The target is a transcriptional coactivator p15 (PC4) C-terminal domain-containing protein from Nitrobacteraceae.

Target sequence, possibly a single domain of the protein: MKILSVRRAPPGGSTIAHVDLELVDGAKLYGIRVSRADDGTFRAFGQNSERGRTCSFSPAVVAEIAAATLTELESTGHRNNDRTRS

Starting minibinder sequence: SYPLRGADASDADLRRARRAIDETRARSYPDRRVVRAWFFRHRGRPFALAELVDRRGAVLNVTFLLPPPQ

Modelled complex:
């Protein structure tokens, strides 16, 4: 699993970032929305098509996507001070 | 009868993944079929990715941690 791109979300909502990722060689997913729920757990949502959901992630997969996303956000040199991390 | 790949997967890994994918499809997505699938390890843990399609051709990518072996 590799983060291809990360886009930090605007402050004020539950969404942390949108990511593009490659789960395995040749399996790329775009526009995955990563959010943090009120209880501190993370969620990940694929894009919807006009015909419904395009991705289904088990909780363990969501946890890995969230961890990789947070790691990538830290490594891009973003300081937490344009937004306080909690 | 769908293709199932894994670059570093053993035959046992692939059998385990196929069983889990087929059970997930039957239980959660009875109106879809598996077109292809992958096994992969990430941080030492085994995962499956399955590409499912409905009868209209809409694609759903399902990714999950494999259950423990028997």
């Amino acid at each position: 699993m590799k983060i291809l791109s990360v886009r930090r979300a605007p402050p004020g909502g539950s969404t942390i970032a949108h990511v593009d990722l490659e789960l395995v060689d040749g399996a790329k997913l775009y526009g995955i929305r990563v959010s943090r729920a009120d209880d501190g757990t993370f969620r990940a949502f694929g894009q919807n098509s006009e015909r419904g959901r395009t991705c289904s992630f088990s909780p363990a997969v969501v946890a890995e996507i969230a961890a990789a996303t947070l790691t990538e956000l830290e490594s891009t040199g973003h300081r937490n001070n344009d937004r306080t991390r909690s | 009868s769908y293709p199932l790949r894994g670059a570093d997967a053993s035959d046992a890994d692939l059998r385990r993944a196929r069983r889990a994918i087929d059970e997930t499809r039957a239980r959660s997505y009875p109106d879809r079929r598996v077109v292809r699938a992958w096994f992969f390890r990430h941080r030492g843990r085994p995962f499956a990715l399955a590409e499912l399609v409905d009868r209209r051709g809409a694609v759903l990518n399902v990714t999950f941690l494999l259950p423990p072996p028997q």

All complexes of target and binder described here are computed models, and the binding outcomes drawn from them are predictions rather than measurements.

With T63F, the binder is predicted to hold the target far less firmly than the starting design does. Binder T63, in the third strand, lies against target L23 and V61 and forms backbone hydrogen bonds with target S56 and S58. Phenylalanine keeps these interactions and also reaches target M1 and F57, while binder F47 gains contact with target E64. The added contacts do not explain the loss, although the ring may be too bulky for this hydrophobic site. The starting design remains the current lead.

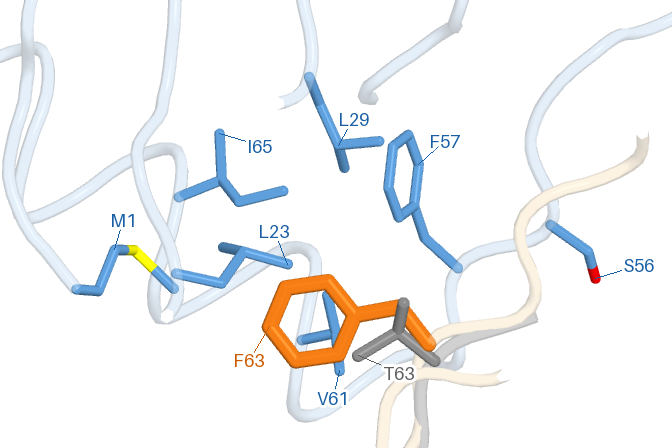
T63F is shown near target M1, L23, F57 and V61, with the old side chain in gray, the new one in orange and target residues in blue. Dashes in these pictures mark polar contacts in a single prediction; only those that persist from model to model count as bonds in the text.

Under V59T, predicted binding to the target is essentially unaffected. Valine and threonine are similar in shape, and at this third-strand position each only grazes target R53 and T54. Binder N61 loses its contact with target L29, at no evident cost. The substitution is not adopted.

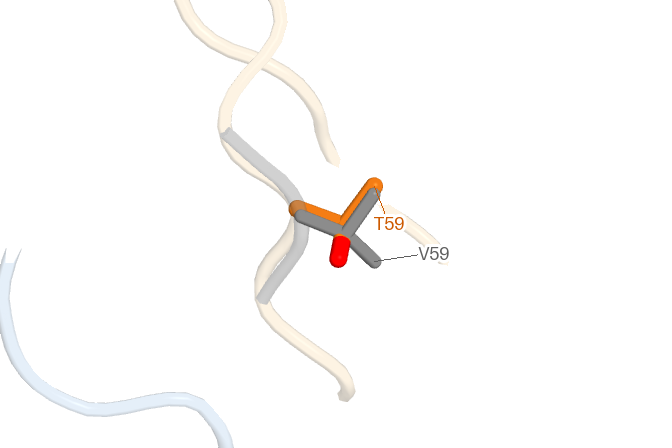
V59T is shown with no target residue close enough to be drawn.

Given R45I, the design is expected to fall far short of the current lead in binding the target. Binder R45, in the second strand, forms a salt bridge with E64 on a target helix. Isoleucine cannot pair with a carboxylate, so the lost charge is a plausible cause, but the variant cannot be placed reliably on the target and its contacts are unknown.

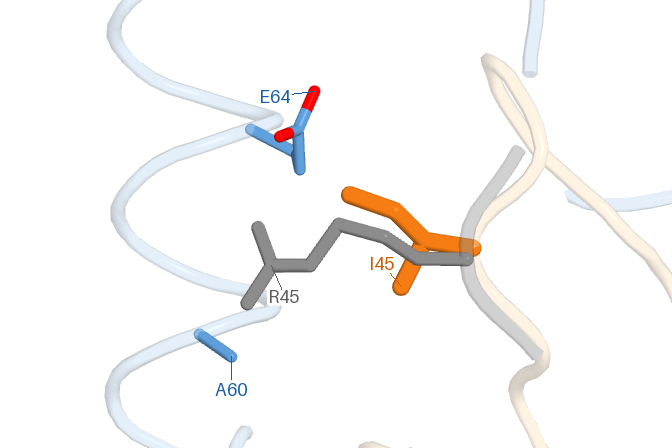
R45I is shown beside target A60 and E64.

Binding to the target under T63N is predicted to be severely impaired. The contacts of binder T63 with target L23 and V61 give way to a model with no dependable binding position. Asparagine is more polar than threonine and lacks its strand-favoring β-branch. Together with T63F, this suggests that the site prefers a compact, branched residue with some nonpolar surface.

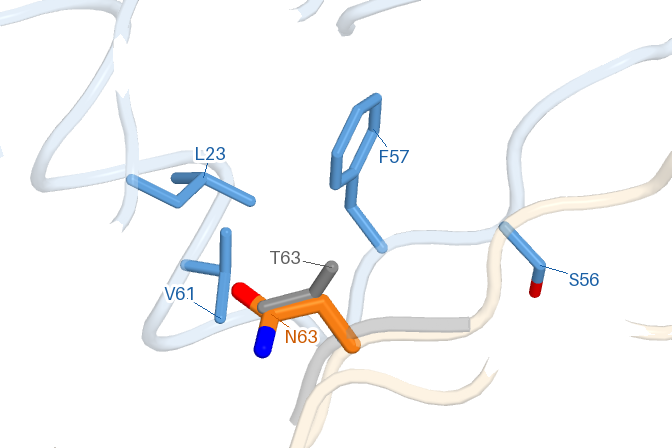
T63N is shown with target L23, S56, F57 and V61.

With W38H/F40V/V62Y, the binder is predicted to hold the target much less firmly. In the current lead, first-strand W38 rests on target V24, its neighbor F40 covers target L23 and V24, and third-strand V62 meets target S56. The variant yields no well-defined complex. Shrinking both aromatic residues may uncover the hydrophobic patch, but that effect cannot be separated from the larger side chain at position 62.

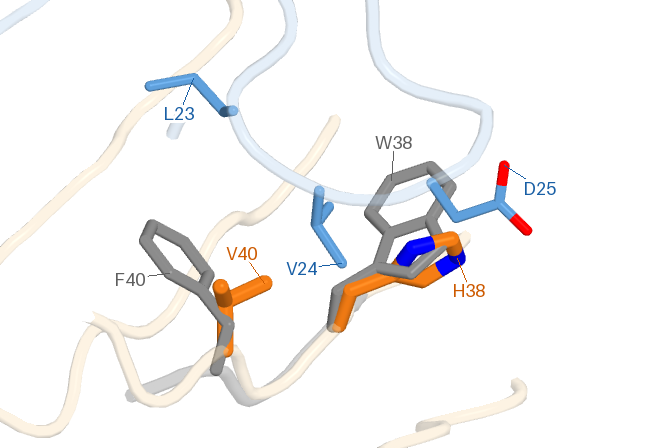
F40V and W38H are shown near target L23, V24 and D25, with the variant laid onto the earlier design's pose.

Under L60S, modeled binding to the target is far worse. Binder L60 extends from the third strand across target R53, T54 and C55, whereas the placement of the serine variant is uncertain. A short, polar side chain probably cannot replace the nonpolar surface that leucine offers this stretch of the target.

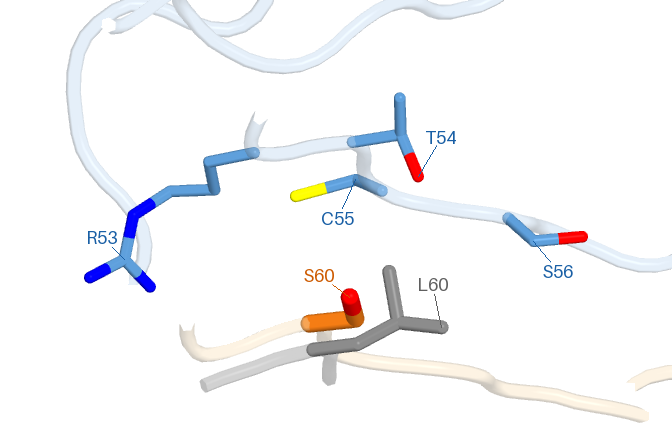
L60S is shown alongside target R53, T54, C55 and S56.

Given N61D, the design is expected to bind far more weakly than the current lead. Binder N61 pairs its backbone with target T54 and S56 and also touches target L29. No reliable arrangement emerges for the variant. Because aspartate is nearly the same shape as asparagine, a likely cause is the cost of placing a negative charge beside a leucine at the interface.

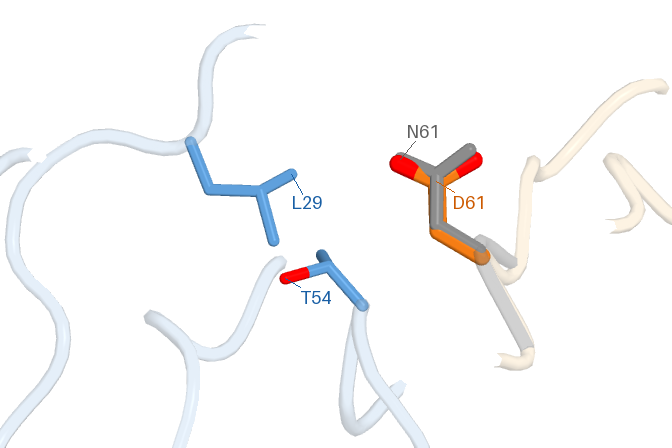
N61D is shown next to target L29 and T54.

Binding to the target under V62N is predicted to be improved. Binder V62 sits against target S56, and asparagine makes only marginal contact with the same residue. No new interaction appears, so the contacts do not account for the gain. V62N is carried forward, and this design becomes the current lead.

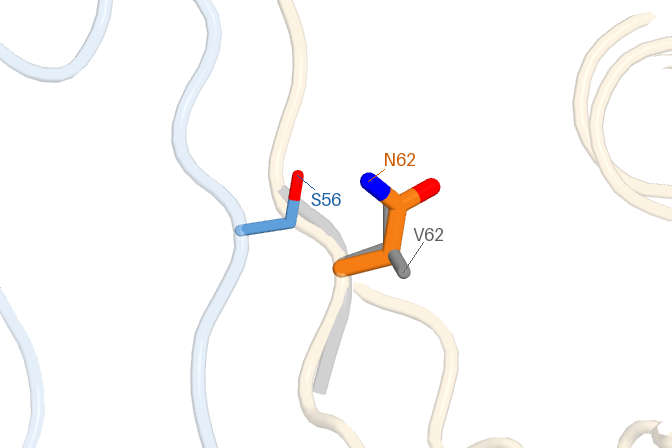
V62N is shown beside target S56.

With F40P, the binder's predicted hold on the target is much weaker. The ring of binder F40 covers target L23 and V24, and the proline variant has no trustworthy docked position. Proline removes both the aromatic surface and a backbone hydrogen-bond donor, so it may distort the first strand as well as give up hydrophobic contact.

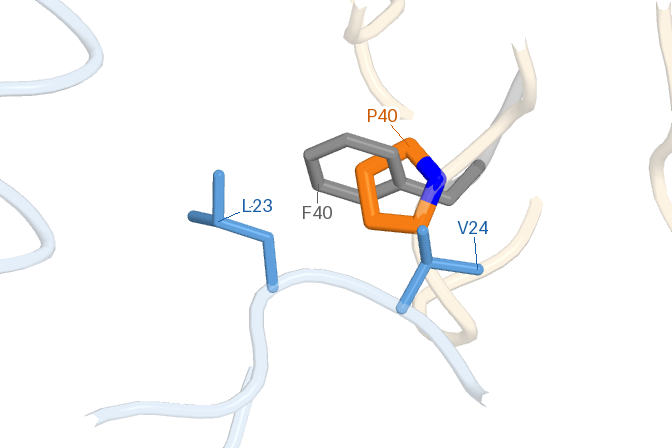
F40P is shown near target L23 and V24, with the variant superimposed on the earlier design's pose.

Under F64T, computed binding to the target is far worse. Binder F64, in the third strand, only brushes target S58 and V61, yet the variant cannot be positioned with any certainty. Such slight contact does not explain so large a loss. The ring may instead support the binder's own fold.

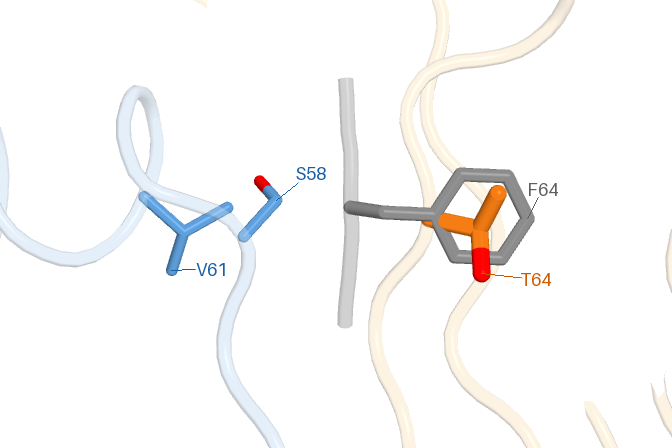
F64T is shown with target S58 and V61.

Given F39L/R43A/N62G, the design is expected to fall well below the current lead in binding the target. Binder F39 and N62 make only glancing contact with target V24 and S56, respectively, while the binder's loop residue R43 forms a salt bridge with target E64. The modeled complex of the variant is unreliable. Loss of the charge pair, a flexible glycine within a strand and altered packing around position 39 could each contribute, and this design does not distinguish among them.

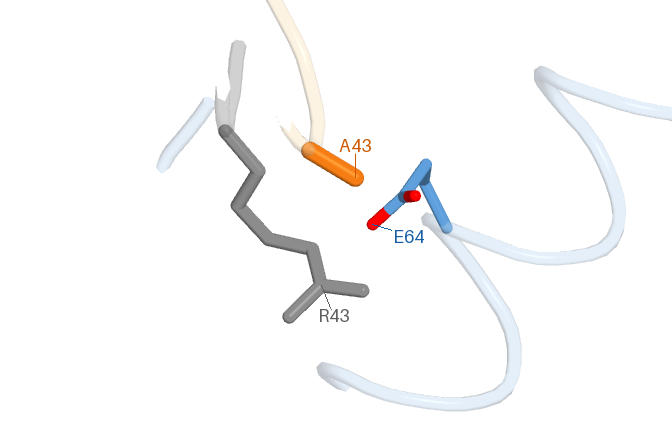
R43A is shown near target E64, with the variant overlaid on the earlier design's pose.

Binding to the target under T63F, now in the V62N background, is predicted to be impaired. Here binder T63 already contacts target F57 as well as L23 and V61. Phenylalanine adds target M1 and retains the backbone hydrogen bonds to target S56 and S58. The penalty is smaller than in the starting design, but it again suggests that fit matters more than reach at this site.

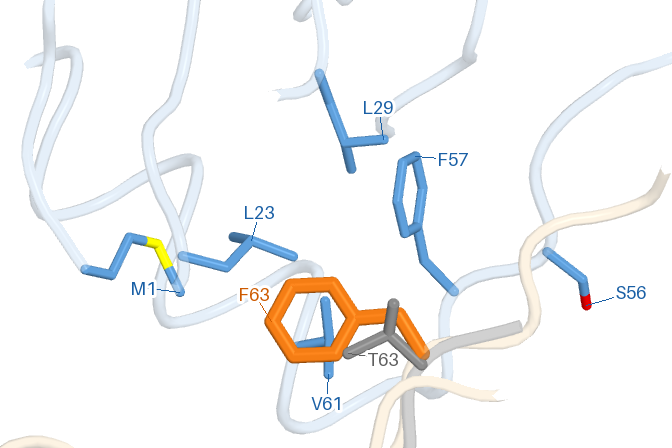
T63F is shown among target M1, L23, L29, S56, F57 and V61.

With L49F/V59T/T63V, the binder is predicted to hold the target more firmly. In the second strand, F49 keeps the leucine's contact with target L23 and extends to target A27. Binder V63 preserves the threonine's contacts with target L23, F57 and V61, along with its backbone pairing. Binder T59 only skims target T54, and binder N61 gains contact with target C55.

Valine has threonine's branched shape with a methyl in place of the hydroxyl, which should suit these nonpolar neighbors, and the ring at position 49 may cover the adjoining patch more fully. Neither is tested alone, so neither can be assigned the gain, although V59T by itself made little difference in the starting design. All three substitutions are carried forward into the current lead.

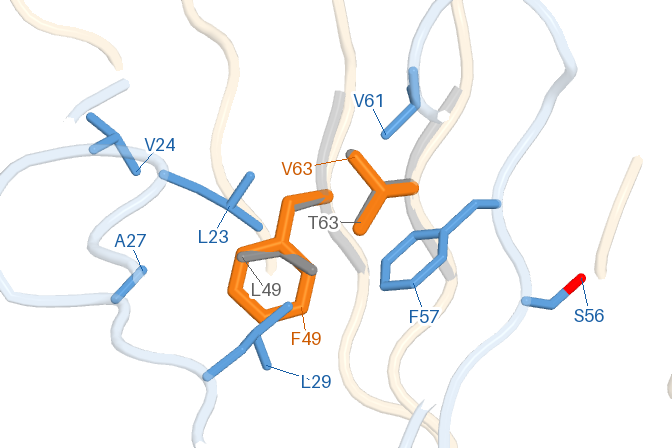
T63V and L49F are shown with target residues including L23, A27, F57 and V61.

Under T59S, predicted binding to the target is worse. Binder T59 lies at the fringe of target T54, and serine is similarly peripheral to target R53 and T54, so the contacts offer no clear cause. Valine and threonine, which behaved alike here, are both β-branched, and serine may support the third strand less well. T59 is retained.

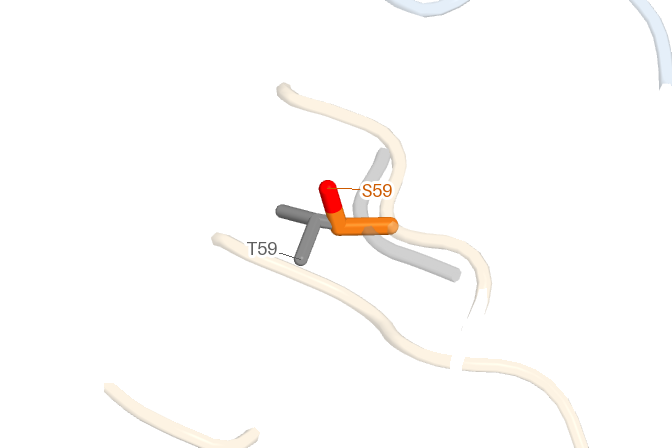
T59S is shown without target residues, as none lies near enough to be drawn.

Given F64L, the design is expected to fall far behind the current lead in binding the target. Binder F64 still makes only light contact with target S58 and V61, and the leucine variant has no credible placement. The contacts again leave the loss unexplained. Since neither threonine nor leucine replaces phenylalanine, the size or flat shape of the ring probably matters, perhaps for packing within the binder.

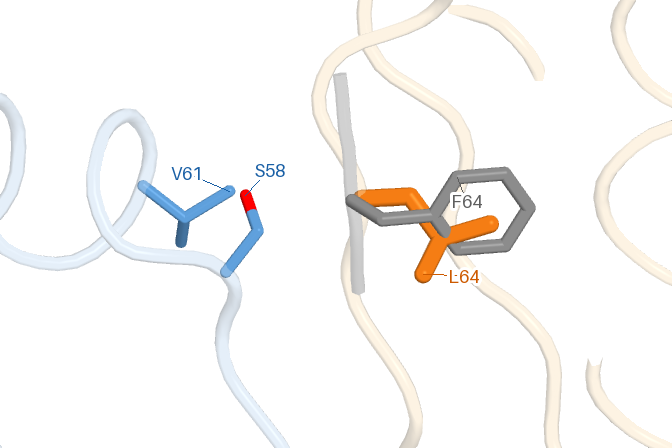
F64L is shown next to target S58 and V61.

Binding to the target under N62V is predicted to be improved. Both side chains make only faint contact with target S56, which leaves the gain unexplained. The substitution restores the starting residue and reverses a change that was itself favorable earlier. The preference at binder position 62 may therefore depend on the surrounding sequence, which now includes F49, T59 and V63. This design becomes the current lead.

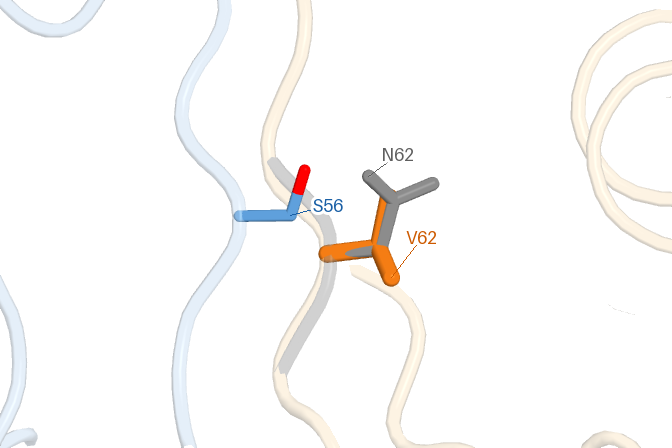
N62V is shown beside target S56.

With R43D, the binder is predicted to hold the target far less firmly. Binder R43 lies against target E64 and forms a salt bridge with it, whereas aspartate brings a second negative charge close to that carboxylate. The switch from attraction to repulsion is the likely cause of the loss, and R43 is retained.

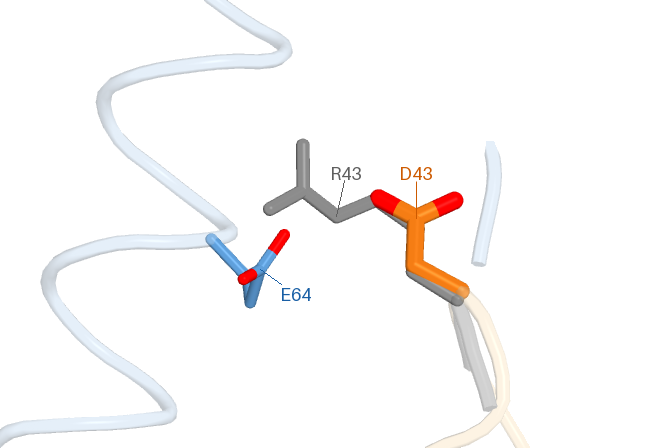
R43D is shown near target E64.

The best design overall is the starting sequence with L49F/V59T/T63V, position 62 having returned to valine. It is predicted to bind far better than the starting design, and its interface is modeled with confidence.

Final minibinder sequence: SYPLRGADASDADLRRARRAIDETRARSYPDRRVVRAWFFRHRGRPFAFAELVDRRGATLNVVFLLPPPQ

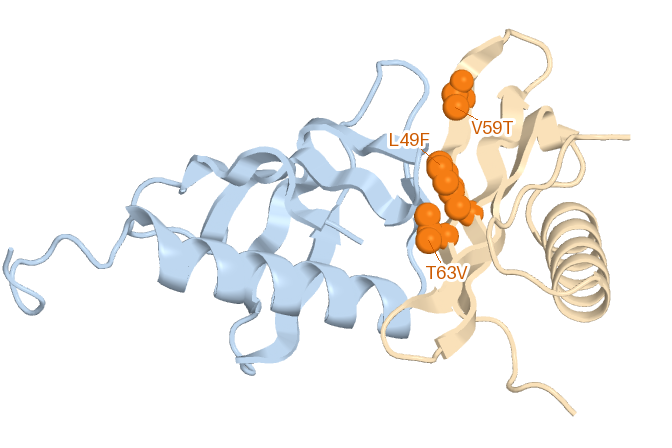
The whole final complex is shown with the target in pale blue, the binder in pale orange and the side chains that differ from the start as orange spheres.

The predictions favor a binder whose third strand pairs with the target's backbone, through hydrogen bonds from binder N61 and V63 to target T54, S56 and S58. Along this strand, they favor a sizable nonpolar residue such as leucine at position 60 and neutral asparagine over aspartate at 61. Position 63, facing target L23, F57 and V61, does best with a compact β-branched residue, and both phenylalanine and asparagine are disfavored there.

Beside the strand, the best model covers target L23, V24 and A27 with the aromatic binder residues W38, F40 and F49, and target A60 and V61 with binder F47. The support for F49 and V63 comes only from their introduction together with T59. Near target E64, where binder H42 makes a hydrogen bond, arginine is favored at binder positions 43 and 45, although only R43 keeps its salt bridge in the final model.

Some binder positions matter despite little contact with the target: the predictions prefer phenylalanine at 64 and valine or threonine at 59, while the choice between valine and asparagine at 62 varies with the background. They argue against a negative charge facing target E64 or L29, proline at binder position 40, and small polar replacements for binder L60 or F64.